The target is the sigma 54 modulation protein / S30EA ribosomal protein from Flavobacteriales: MEILINTDHNVESSEEMIAYYKSEIQDDFERFNEHLTRIEVKISDENGEKFSERDKKCVMEARLKGMQPFVVTSHEDTVKKAVKDASNKLKKSLDSTMGRLSDH

The starting binder is an antibody Fv: VH: QVQLQQSGAELARPGASVKLSCKASGYTYILYKMSWVKQRTGQGLEWIGENLFFDGYAYHNEKFRGKATLTADKSSSTAYVQLSSLTSEDSAVYFCARTRRSIREVYWGQGTLVTVSA VL: DVLMTQTPLSLPVSLGDQASISCRSSQSLSFSNGDADLEWYLQKPGQSPKLLIYKASNRYSGVPDRFSGSGSGTDFTLKISRVEAEDLGVYYCFQTIELQYTFGGGTKLEIK

Co-folded model of the target and the binder:
């Protein structure tokens, strides 16, 4: 599968940080690799108005072979936590879908 | 079983450089990482950073920026840390640890002693 | 950086005693699902560190059940129900929630 990571201009990122996130995401989704074509990650900072300290947003989309994509959203106080939370939500959705496919 | 083989003890003078190695026995899957940890005599553990076998990058702890340079060679399953401009503060044991936390794998090398003396 | 504070720095015990070691972080190590990215290590004299506990409360493979981890958010505890001679050494907590990863300062478990 391919991993695409995009950050908006409000999110400071480096090649090392992007590489770290790619490595972590590849590891997290390795067991789904035969079903996935790509994972797209969009990281943004919802700065300005603070209703909470969870202003880092991660939108993560899994594209499957022959199926509609899954999209999850996470809000956390740091980018790393937002990416991890989104990954956990997405894996939960994929596990549920893989269980339904096995039943068929 | 995976064994991590670290290079032998180093005795160096101030201002010199040394390059330490950590070799994993057998095949190294590209999703493994190699962490490096420093421990001065009688002191605690400090995380230096990680080599990423996936795409050849490394992540460096900012405290070690310019002091430690992490590299890896996938074909030999070997990770390296180069310590530059040595001072007495660099005298320590340096451990490697091969990690893949998604499957709860954490294996440590025995450590390499670096002694910097005038 | 996430600051990790361990107490006590030294914990003298008699064999068979219960021991309790505290780790406090400067920010939450917990996710919304309740998991926490906190590990406990034991380093015996002259040895490399060994993983005891991952995700705050899960024993690593081969770790005796007299070791238990608990806590969430910023406060975590490692307990040893009956200390044995092989348990002596320095215990470290370690966070992997944020780069750059950080260890606690260590707690030395030693005989009175």

The site is largely helical. The heavy chain faces the acid-rich stretch from Glu15 to Glu30, the light chain faces Lys80, Lys81 and Lys84, and both reach Tyr20. Binder residues carry H: or L: for the heavy or light chain, target residues have no prefix, and numbering is sequential along each chain. All structures and binding effects described here are computed, not measured.

The first mutant carries L:F31Q, and the modelled interface deteriorates sharply. In the starting design, which remains the baseline, L:Phe31 of CDR-L1 lies against Lys81 and Lys84. With glutamine, the binder cannot be placed reliably, suggesting that the hydrocarbon stems of these lysines need a broad, nonpolar partner.

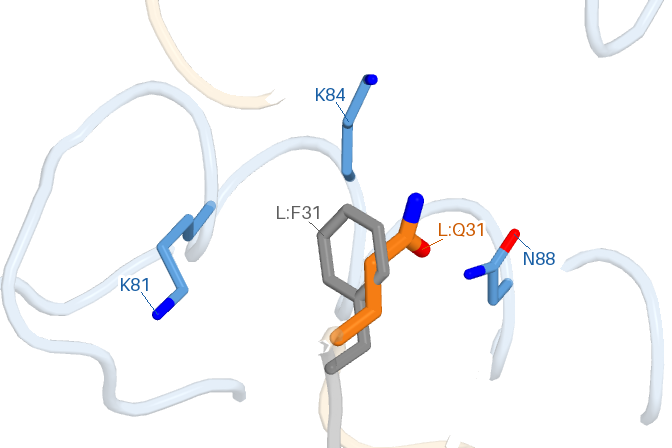
L:F31Q is overlaid on the starting pose near Lys81, Lys84 and Asn88, with the old side chain gray, the new one orange and target residues blue. Dashes in these pictures mark polar contacts in a single prediction; the text follows the consensus of the predictions, so the two can differ.

With H:F54H in CDR-H2, the modelled interface improves. Phenylalanine contacts Lys22, Ser23 and Gln26, whereas histidine keeps only Gln26, and elsewhere H:Ser102 settles against Asp27. A smaller, more polar ring may suit this polar surface despite covering less of it. This mutant becomes the baseline.

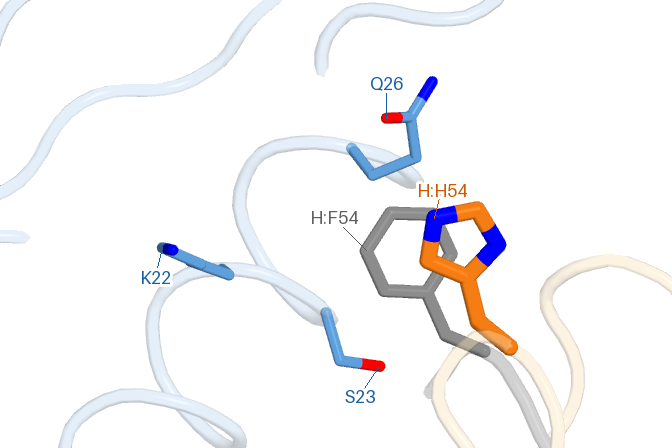
H:F54H is shown with Lys22, Ser23 and Gln26.

The pair L:S32M and L:I97L is predicted to be harmful. L:Ser32, whose backbone hydrogen-bonds to Glu76 in this baseline, gives way to a methionine that only grazes Arg54 and Glu76. In CDR-L3, leucine preserves the isoleucine's contact with Lys81, but L:Tyr101 leaves Lys80. Either substitution could be responsible, and neither is kept.

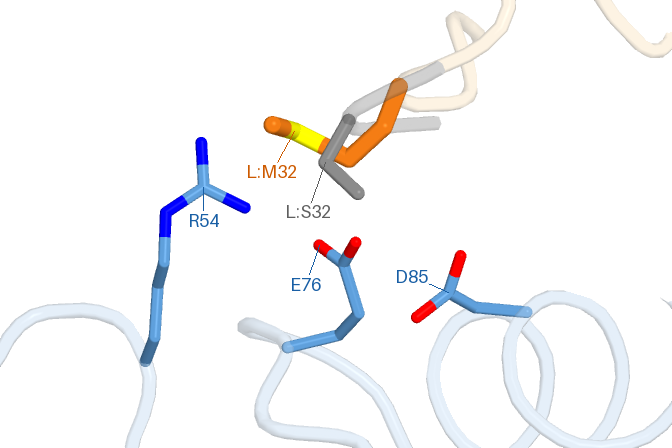
L:S32M is shown with Arg54, Glu76 and Asp85.

Combining the reversion H:H54F with H:S102A makes the modelled interface deteriorate severely. Alanine lacks the hydroxyl through which this CDR-H3 serine bonds to Asp27. The pose shifts, and neither substituted residue holds a stable contact. Since phenylalanine was accommodated at the start, the lost hydroxyl may contribute, although its effect is not isolated.

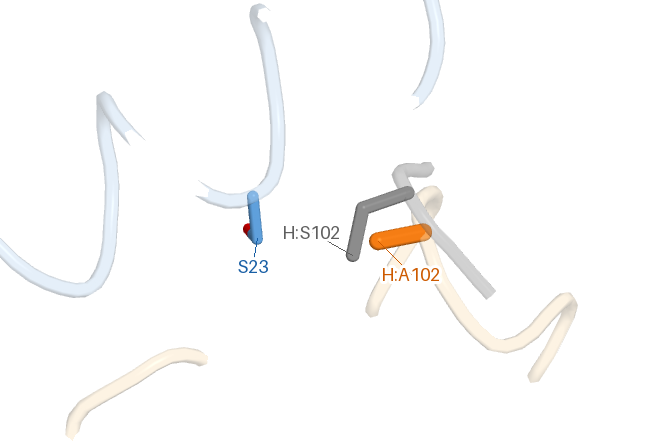
H:S102A is shown near Ser23, with the earlier binder overlaid on the new pose.

When L:S28Q accompanies L:Y101W, the modelled interface deteriorates. L:Gln28 gains a backbone hydrogen bond to Lys81, but tryptophan in CDR-L3 gives up the tyrosine's hydrogen bond to Tyr20 and its packing against Tyr20 and Lys80. The bulkier ring, which has no hydroxyl, probably fits poorly between them.

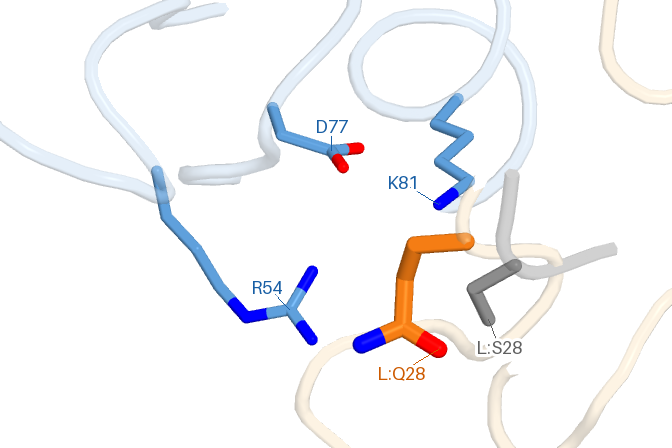
L:S28Q is shown with Arg54, Asp77 and Lys81.

Together, H:K33T and H:Y59H are predicted to be harmful. In CDR-H1, H:Lys33 lies along Tyr20 and forms a salt bridge with Glu24, and threonine appears too short to reach either. In CDR-H2, histidine keeps Glu16, bonds to its backbone and exchanges Met17 for Tyr20. H:Glu50 and H:Leu52 also lose interactions with Tyr20.

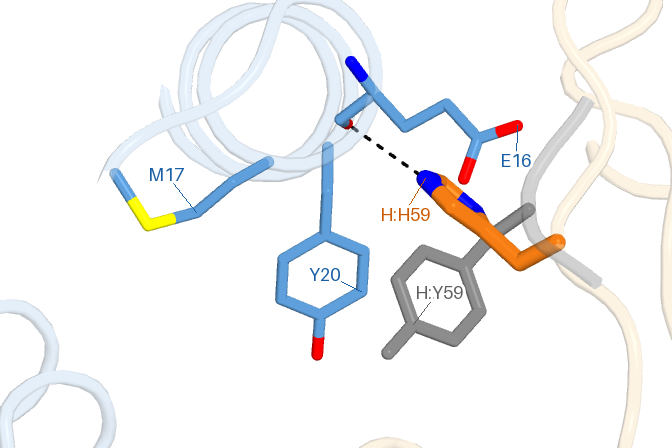
H:Y59H is shown with Glu16, Met17 and Tyr20.

The next mutant joins H:D55E to L:F31Y, and the modelled interface improves. Where aspartate in CDR-H2 scarcely reaches Ala19, the longer glutamate rests against Ala19, Lys22 and Ser23. Tyrosine preserves the aromatic contact with Lys81 and Lys84, while neighbouring L:Ser32 gains Arg54. Added reach is a plausible explanation, but the credit belongs to the pair, and both enter the baseline.

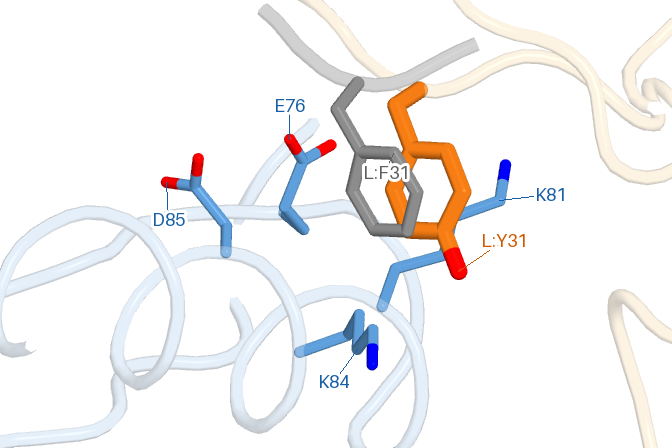
L:F31Y is shown with Glu76, Lys81, Lys84 and Asp85.

With H:Y59N and L:S28Y, the modelled interface deteriorates. The small, polar asparagine abandons the packing of H:Tyr59 against Glu16 and Met17. L:Tyr28 seems to offer little in return, remaining as marginal to Lys81 as the serine it replaces, and L:Glu98 loses its hydrogen bond to Thr78.

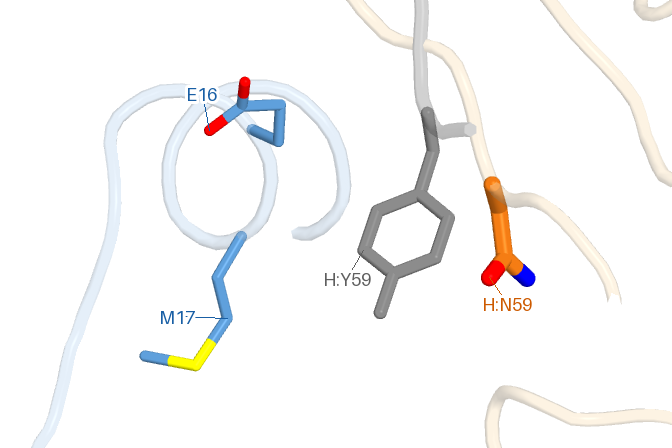
H:Y59N is shown with Glu16 and Met17.

The combination of H:Y59M and H:R100K is predicted to be harmless, though without benefit, so the baseline stands. Methionine keeps Glu16 and contacts Tyr20 instead of Met17, suggesting that a long nonpolar chain can stand in for the ring. Lysine in CDR-H3 loses the arginine's salt bridge to Asp27, a loss that is either inexpensive or offset by the methionine.

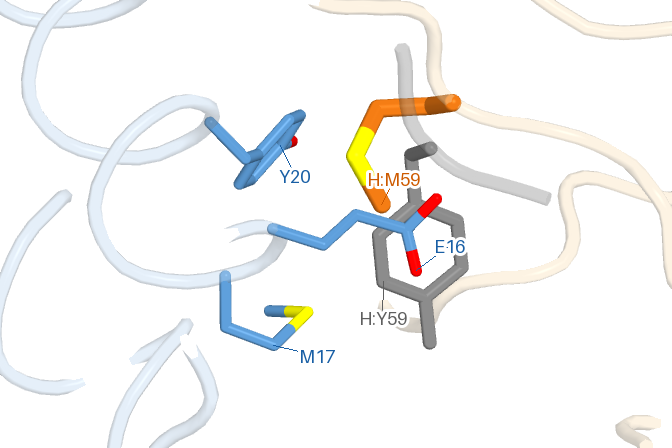
H:Y59M is shown with Glu16, Met17 and Tyr20.

Introducing L:S30T with L:I97L is predicted to be harmful. Threonine loses the backbone hydrogen bond from L:Ser30 to Lys81, perhaps because its branched side chain alters the loop. Leucine still contacts Lys81, but L:Tyr101 again leaves Lys80. That loss in both L:I97L mutants hints that the isoleucine's shape helps to position CDR-L3.

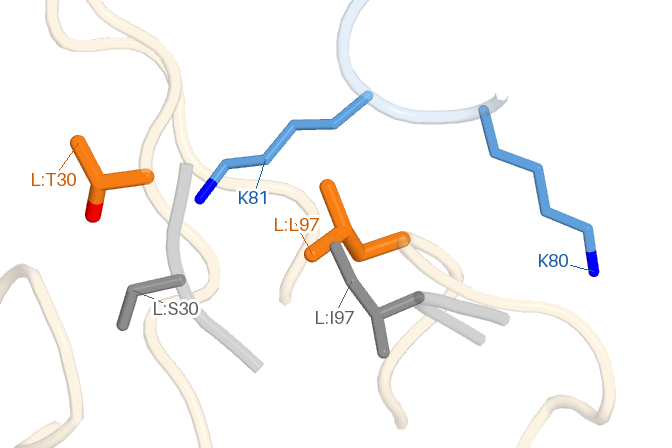
L:I97L and L:S30T are shown with Lys80 and Lys81.

In the mutant bearing H:E50Y and L:S32M, the modelled interface deteriorates greatly. Methionine removes a serine that touches Arg54 and bonds to Glu76 through both backbone and side chain, while tyrosine adds bulk where H:Glu50 of CDR-H2 only brushes Tyr20. No dependable binding arrangement emerges, so the contacts cannot show which change matters more.

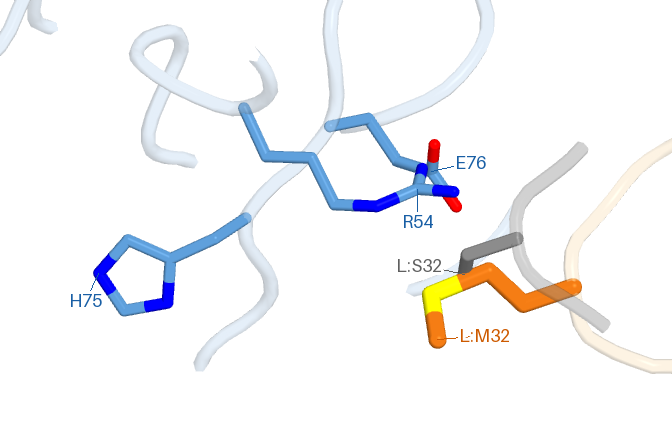
L:S32M is shown with Arg54, His75 and Glu76.

Pairing H:Y32N with H:Y59K is predicted to be harmful. Asparagine in CDR-H1 bonds to Asp27 instead of the tyrosine's partner, Glu30, and the salt bridging to Asp27 passes from H:Arg100 to H:Lys33 and H:Arg98. H:Lys59 lies against Glu16 and Tyr20 much as methionine does, with no salt bridge of its own. Additional charge pairs evidently do not guarantee a better model.

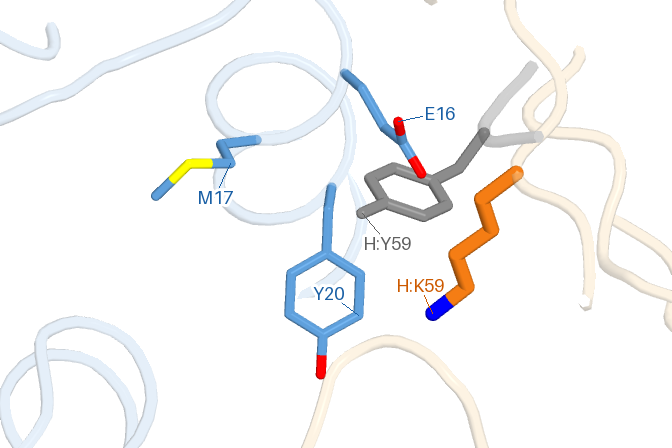
H:Y59K is shown with Glu16, Met17 and Tyr20.

The single substitution L:S30N leaves the modelled interface essentially unchanged and is not adopted. Asparagine retains the hydrogen bond to Lys81, consistent with an interaction made by the backbone. Elsewhere, H:Ser102 loses its bond to Asp27 at no evident cost.

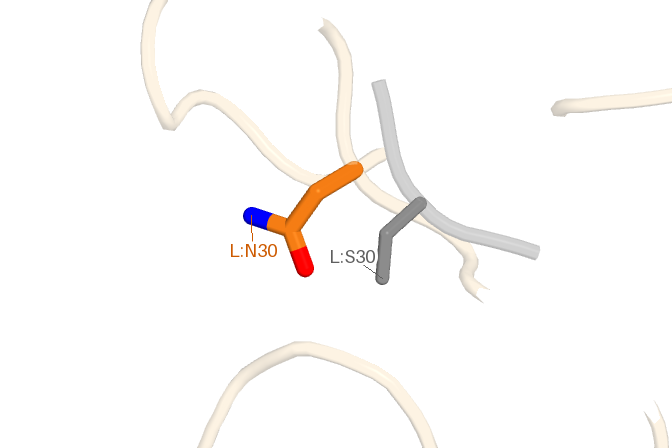
L:S30N is shown with no target residue near enough to be drawn.

With H:K33M and L:S30F, the modelled interface improves, and both substitutions join the baseline. Methionine trades the Glu24 salt bridge for packing across Tyr20, Ser23 and Glu24. Taken with the threonine mutant, this suggests that reach matters more here than charge. L:Phe30 keeps the backbone bond to Lys81, and H:Tyr57 and H:His60 gain contacts with Glu16. The two substitutions' contributions cannot be separated.

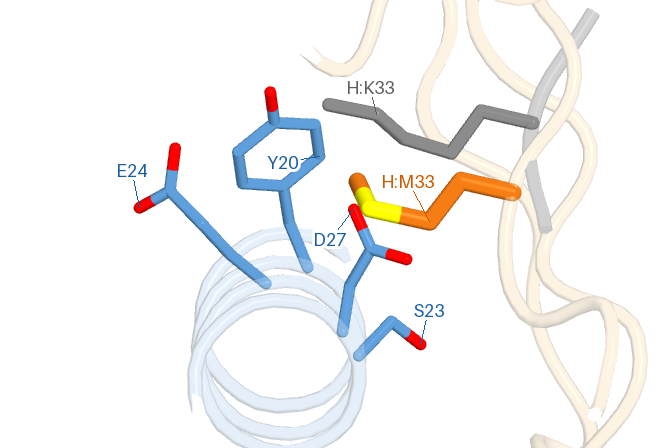
H:K33M is shown with Tyr20, Ser23, Glu24 and Asp27.

The pair H:L52H and L:N33L is predicted to be very harmful. Histidine in CDR-H2 gains a hydrogen bond to Ser23 but loses Ala19, and L:Leu33 reaches Asn88, Lys89 and Lys92 where asparagine only skims Asp85. Meanwhile, H:Met33 and H:Glu50 come away from Tyr20, and H:Glu50 approaches Glu24. Lost packing and repulsion between the acids probably outweigh the new contacts.

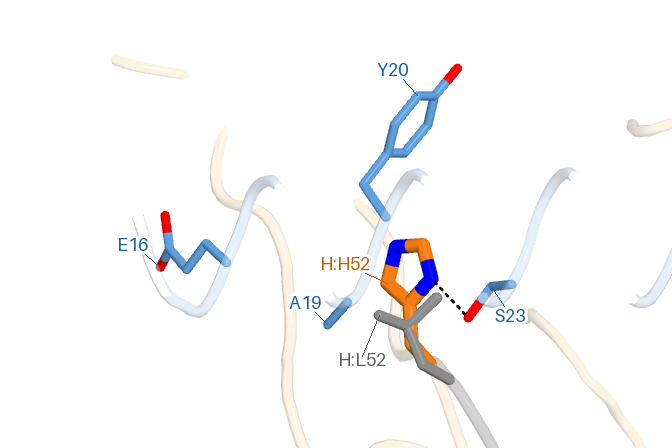
H:L52H is shown with Glu16, Ala19, Tyr20 and Ser23.

With L:Y31R and L:Y101I, the modelled interface deteriorates markedly. Arginine retains Lys84 but loses Lys81, and it brings positive charge to an already basic patch. Isoleucine keeps none of the tyrosine's interactions with Tyr20 and Lys80. Both changes plausibly contribute, in line with the earlier mutants at these positions.

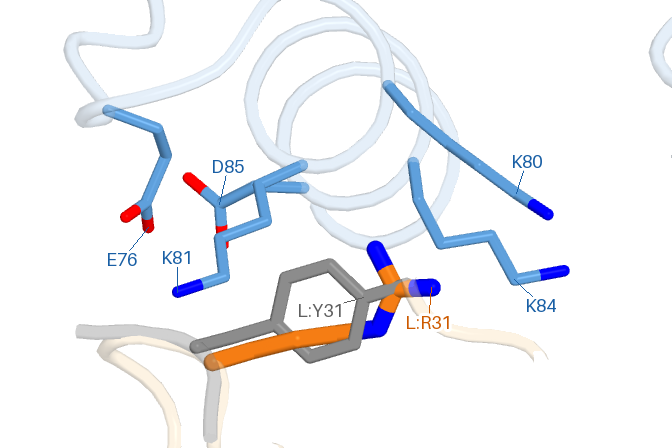
L:Y31R is shown with Glu76, Lys80, Lys81, Lys84 and Asp85.

The best design therefore carries H:K33M, H:F54H, H:D55E, L:S30F and L:F31Y. Its interface is modelled with confidence and is predicted to be far better than that of the starting Fv.

Its sequence is: VH: QVQLQQSGAELARPGASVKLSCKASGYTYILYMMSWVKQRTGQGLEWIGENLFHEGYAYHNEKFRGKATLTADKSSSTAYVQLSSLTSEDSAVYFCARTRRSIREVYWGQGTLVTVSA VL: DVLMTQTPLSLPVSLGDQASISCRSSQSLFYSNGDADLEWYLQKPGQSPKLLIYKASNRYSGVPDRFSGSGSGTDFTLKISRVEAEDLGVYYCFQTIELQYTFGGGTKLEIK

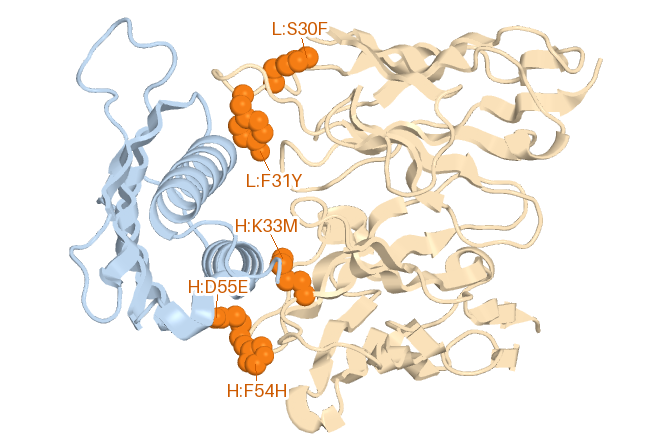
The final complex has the target in pale blue, the binder in pale orange and the side chains that differ from the start as orange spheres.

The predictions favor a binder that surrounds Tyr20 with nonpolar and aromatic side chains, here H:Met33, H:Leu52, H:Tyr59, L:Leu99 and the hydrogen-bonding L:Tyr101. Along that helix, they favor a long side chain at H:33, histidine over phenylalanine at H:54, glutamate's reach at H:55, and tyrosine or possibly methionine at H:59, while binder arginines pair with Glu16 and Asp27. On the lysine-rich side, they favor an aromatic ring at L:31, a serine at L:32 to bond with Glu76, isoleucine at L:97, and a residue at L:30 that preserves the backbone bond to Lys81.

The changes to avoid are short side chains at H:33, polar replacements at H:52 or H:59, loss of the ring at L:31, replacement of L:Tyr101, and new peripheral contacts gained at the expense of packing around Tyr20. The predicted preferences at H:54 and L:31 are supported by single substitutions, whereas most of the others are inferred from pairs and are less certain.